Client: A phenylalanine on one of the target's loops catches my eye, because the second and third helices of my minibinder both rest against its ring. The target is exodeoxyribonuclease III from Pelobates cultripes, possibly just one domain of it.

Target sequence: MAGNFQPAELRLWSNNVRGLNVPERRSHLLRTLWTARASIAFIQETHFQWRNAPALRDSRFPTGYFANHPHAKKAGVAVLIARTVPFLSHAALADPGGHYIFVKGTIAGHLCTLACVYAPNTAQHTFLTRTLHTLERFREGLLILAGDLNLPLDPRLDTSLRTSSLPTSYQCKALTALRNSGLADSWRVAHPTERDYSYYSTIHNRYSRLDYIFLPFEYLTLLQSSEIRTATWSDHTPVLTSIASPLYKPKELQWRLNEQVLEEPGASMEMREAKKTRQQQTRRLAQQVATLENLNKTTLSEDTYKELLEARRNL

Starting binder: EPPELSPELLERLERFIERYERTRDPEEQRAMLRDLFNDVSKNHGNDVLDLAIYFVVRRIKELRRR

Consultant: That is Phe217, near Glu218, Leu220 and Thr221. The binder has 66 residues, so any higher number belongs to the target. All structures and outcomes here are computed predictions, not measurements. Each variant is compared with the parent, the best design up to that point.

Client: What about R30E with Y54F? Arg30 in helix 2 lies against Glu218 and Tyr219, and Tyr54 in helix 3 against Pro192.

Consultant: The pair is predicted to be deleterious, so the parent stays. Both new side chains keep the same neighbours. Placing a negative charge beside Glu218 is a plausible cause, but this variant cannot separate the two mutations.

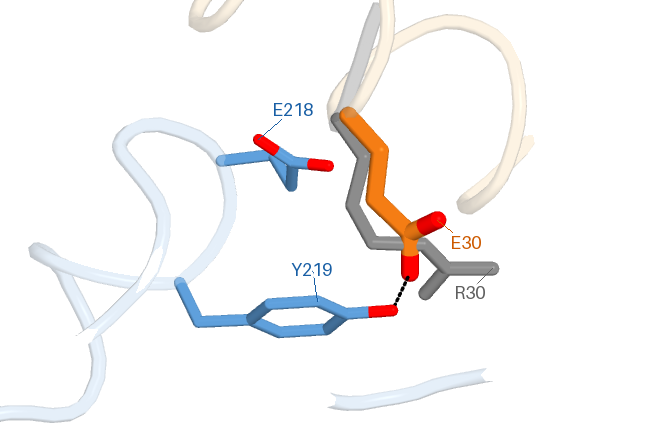
R30E beside target Glu218 and Tyr219, with the old side chain gray, the new one orange and target residues blue. Each close-up shows one of several predicted models, with close polar atoms joined by dashes; the text counts only contacts that most of the models share.

Client: And L33A? Leu33, in helix 2, rests against Glu218.

Consultant: It underperforms in silico by a wide margin and is dropped. Alanine only grazes Phe217 and Glu218, the binder shifts, and Phe37 loses Leu220. New contacts from Ile60 to Thr221 and Lys61 to Gln224 do not compensate. Leucine's bulk probably helps seat helix 2.

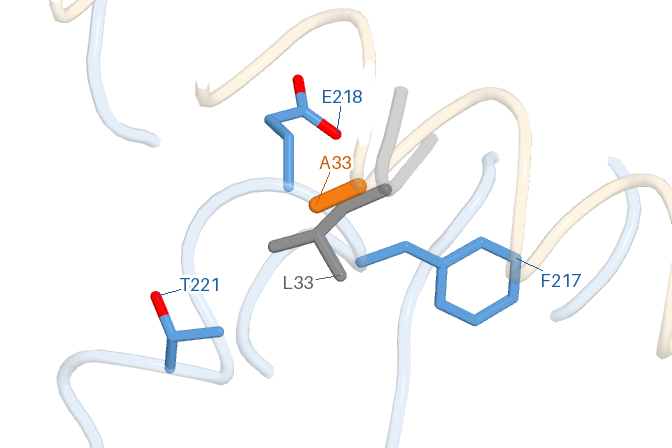
L33A with target Phe217, Glu218 and Thr221.

Client: How about P26E with K61H? Pro26 in helix 2 has no stable target contact, while Lys61 in helix 3 hydrogen-bonds to the Leu223 backbone.

Consultant: This variant outperforms the parent in silico and replaces it. Glu26 forms a salt bridge with Lys249, and His61 bonds to the Thr221 backbone. The binder also shifts, bringing Asp50 against Arg188 and Ile60 against Thr221. Either mutation, or both, could be responsible.

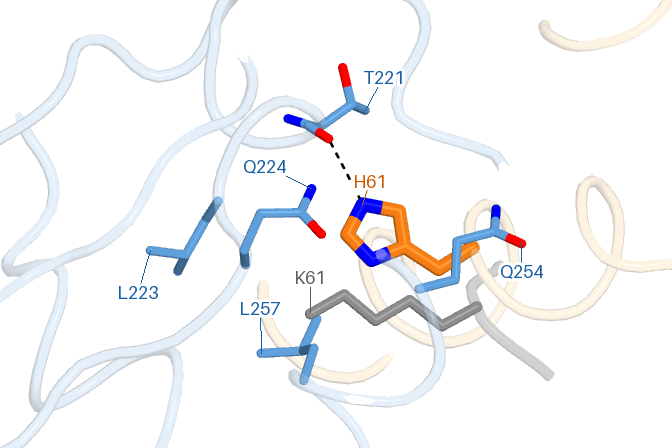
K61H with target Thr221, Leu223, Gln224, Gln254 and Leu257.

Client: What does Y20F do? In this parent, Tyr20 in helix 1 only brushes Thr221.

Consultant: It is predicted to be neutral and is not kept. Phenylalanine settles against Thr221 as the binder shifts, suggesting that neither the hydroxyl nor the closer packing matters much.

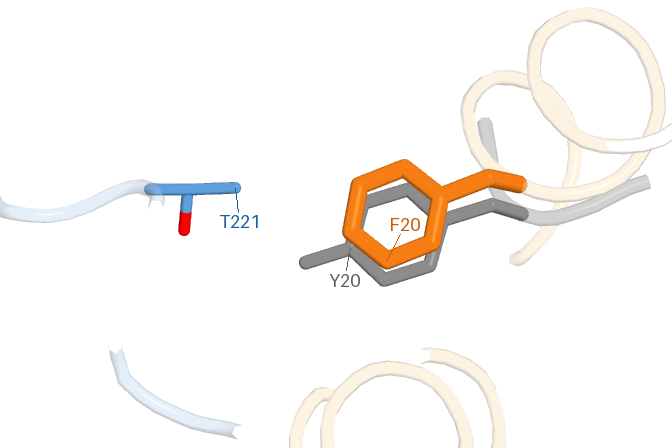
Y20F beside target Thr221.

Client: And R34H? Arg34, in helix 2, lies along Glu218 and forms a salt bridge with it.

Consultant: The prediction is neutral, so arginine stays. Histidine hydrogen-bonds to Glu218, and Leu33 picks up Thr221. These contacts may make up for the lost charge pair.

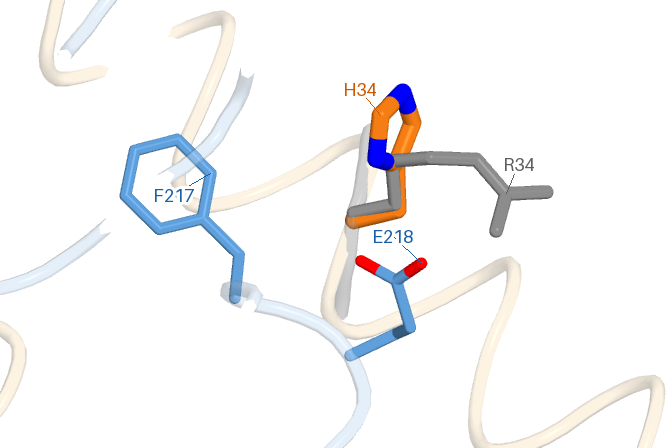
R34H with target Phe217 and Glu218.

Client: What about Y54F alone? Tyr54 now touches Pro192 and Val261.

Consultant: It performs on a par with the parent in silico and is left out. The ring keeps Pro192 but loses Val261. As the binder shifts, Asp47 loses a salt bridge to Arg156 and Asp50 leaves Arg188. This points toward R30E as the earlier liability, although the parent has changed since then.

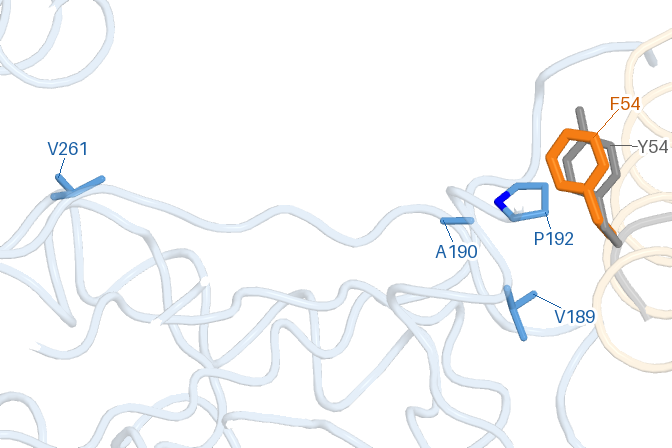
Y54F with target Val189, Ala190, Pro192 and Val261.

Client: And Y54H, replacing that same tyrosine against Pro192 and Val261?

Consultant: That is predicted to be beneficial, and it becomes the parent. Histidine keeps Pro192 and adds a hydrogen bond to the Val189 backbone, while a shift brings Leu33 onto Thr221. A smaller ring with its own polar nitrogens can probably both pack and bond here, which phenylalanine cannot do and tyrosine's distant hydroxyl seems poorly placed for.

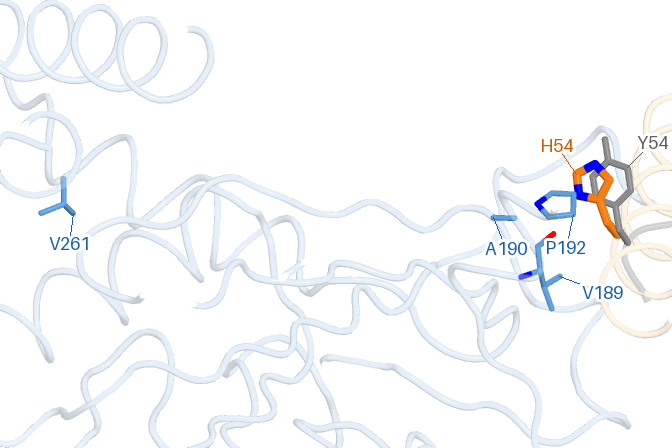
Y54H with target Val189, Ala190, Pro192 and Val261.

Client: How does F37L fare? Phe37, in helix 2, sits against Phe217 and Leu220.

Consultant: It comes out neutral in the prediction, and Phe37 stays. Leucine reaches only Phe217, and Leu49 loses its contact with that ring. Meanwhile Leu33 moves from Thr221 to Phe217, and Tyr20 hydrogen-bonds to Thr221, which may offset the losses.

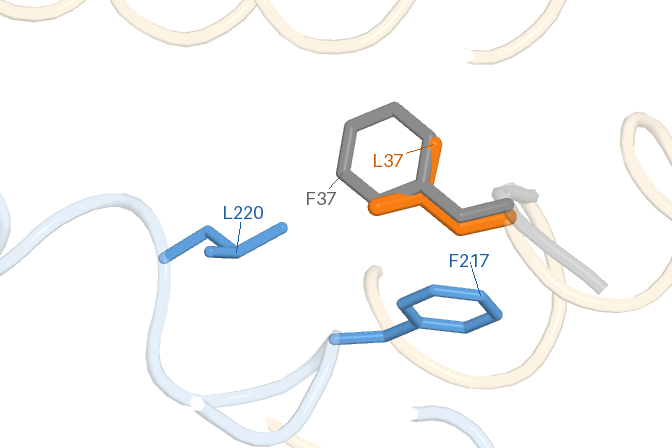
F37L with target Phe217 and Leu220.

Client: What about D50Y? Asp50, in helix 3, rests against Arg188.

Consultant: It outperforms the parent in silico and is carried forward. Tyrosine spreads across Ala184, Asp185, Arg188 and Val189, and hydrogen-bonds to the Asp185 backbone. The likely reason is that a large ring with a polar tip covers surface that aspartate cannot reach. The gain comes even though Asp47 now sits near the like-charged Asp154.

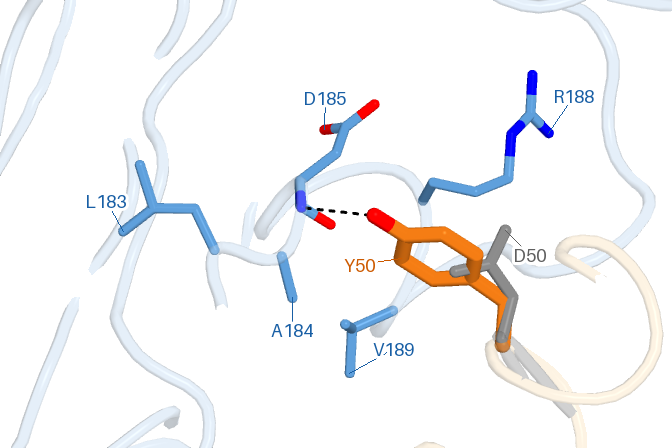
D50Y, with the old binder laid onto the new pose, beside target Leu183, Ala184, Asp185, Arg188 and Val189.

Client: And R64Y? Arg64, near the end of helix 3, has no lasting target contact.

Consultant: The mutation is predicted to be neutral and is not adopted. Tyrosine finds Pro250 and Lys251, but Tyr20 leaves Thr221, and Asp47 moves away from both Arg156 and Asp154. Gains and losses may simply cancel.

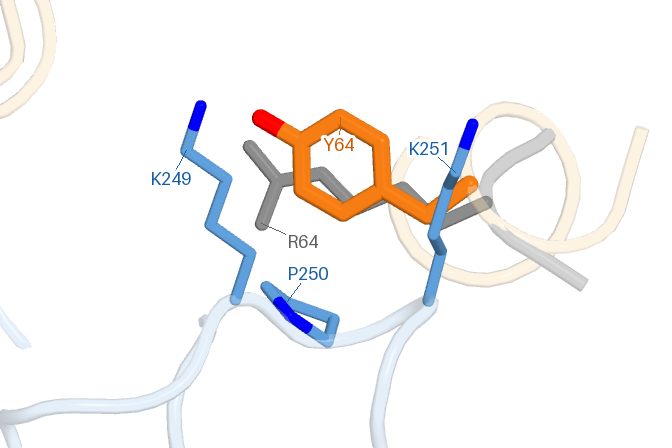
R64Y with target Lys249, Pro250 and Lys251.

Client: What about F37M with E62D? Phe37 touches Phe217 and Leu220, while Glu62 in helix 3 has no regular partner on the target.

Consultant: Together they match the parent in silico, so neither is kept. Met37 touches only Phe217, and Asp62 stays unengaged. Leu33 again trades Thr221 for Phe217, and Asp47 moves away from Asp154.

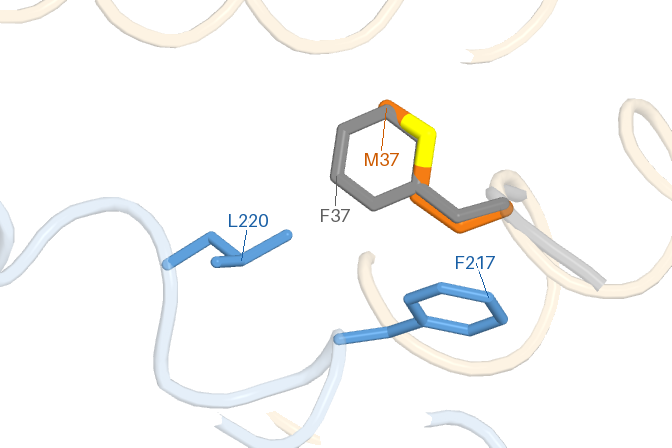
F37M with target Phe217 and Leu220.

Client: And F37V, putting a short, branched side chain in place of that ring against Phe217 and Leu220?

Consultant: This too is predicted to be neutral, leaving the parent unchanged. Valine keeps Phe217, the binder shifts, Arg34 loses its salt bridge to Glu218, and Asp47 leaves Asp154. As in the leucine and methionine variants, Leu33 moves onto Phe217, perhaps covering for the missing ring.

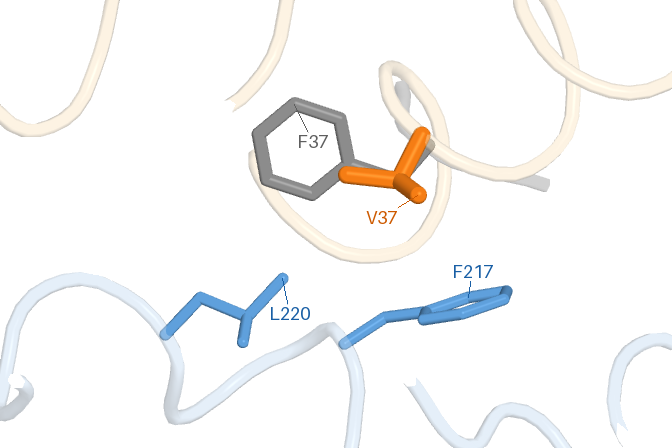
F37V with target Phe217 and Leu220.

Client: What does E62D do by itself, given that Glu62 has no steady hold on the target?

Consultant: It is neutral in silico and is set aside. Aspartate makes no stable contact either, so shortening this acid probably leaves the interface undisturbed.

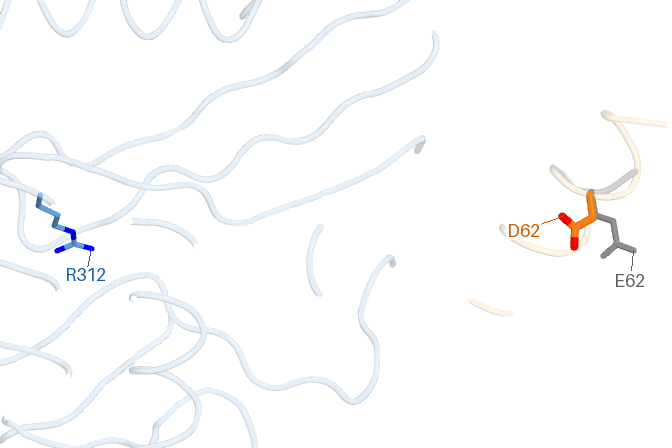
E62D with target Arg312.

Client: And R58K? Arg58, in helix 3, also lacks a persistent target contact.

Consultant: The predicted effect is neutral, and arginine remains. Lysine keeps the charge and finds no partner, as one might expect outside the interface.

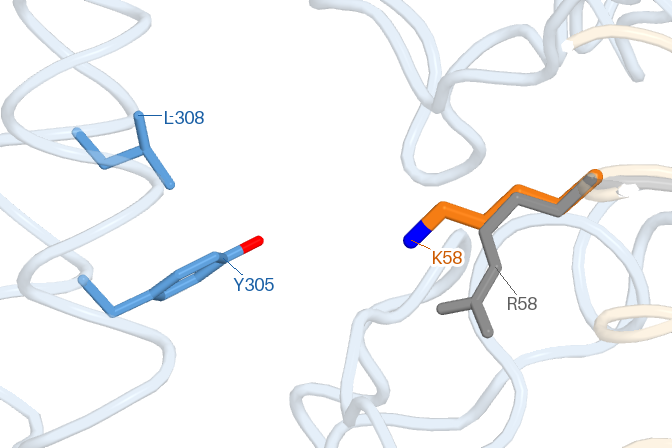
R58K with target Tyr305 and Leu308.

Client: How about I60L? Ile60, in helix 3, lies against Thr221.

Consultant: It ties with the parent in silico and is not retained. Leucine scarcely reaches Thr221, and both Tyr20's packing and His61's backbone bond to that residue disappear. The contacts do not explain why these losses cost so little.

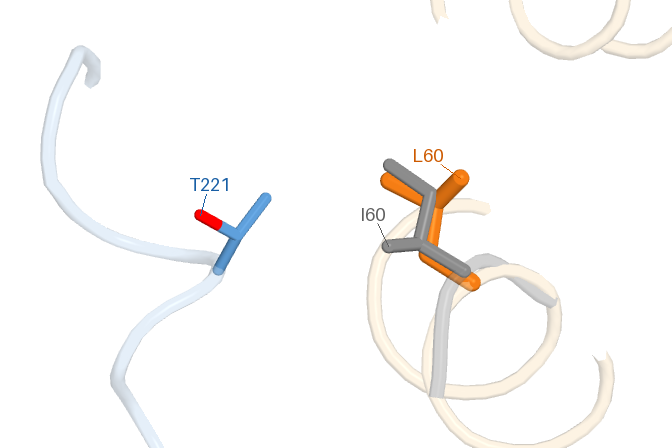
I60L beside target Thr221.

Client: Which design comes out best overall?

Consultant: The one carrying P26E, K61H, Y54H and D50Y. It far outperforms the starting design in silico, and its interface is predicted with confidence.

Final binder: EPPELSPELLERLERFIERYERTRDEEEQRAMLRDLFNDVSKNHGNDVLYLAIHFVVRRIHELRRR

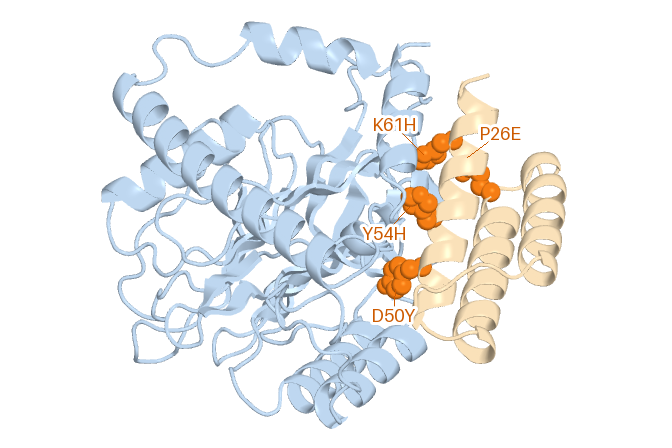
The final complex, with the target pale blue, the binder pale orange and side chains that differ from the start shown as orange spheres.

Client: So what does this target want from a binder?

Consultant: The predictions favor hydrophobic cover around Phe217, Leu220 and Thr221, supplied by binder Leu33, Phe37, Leu49, Ile53, Val57 and Ile60. Leucine's bulk at 33 appears important, whereas 37 tolerates smaller hydrophobic side chains.

Along helix 3, they favor rings that can also hydrogen-bond to the target backbone: tyrosine at 50, reaching Asp185, and histidine at 54, bonding to Val189 beside Pro192. His61 bonds to the Thr221 and Leu223 backbone, but its contribution cannot be separated from that of Glu26, whose salt bridge is absent from the final interface. Opposite Glu218, position 34 accepts arginine or histidine, and the mutations tried at 20, 58, 60, 62 and 64 make little predicted difference.

The predictions argue against shrinking Leu33 to alanine and, more tentatively, against putting an acid at 30 beside Glu218.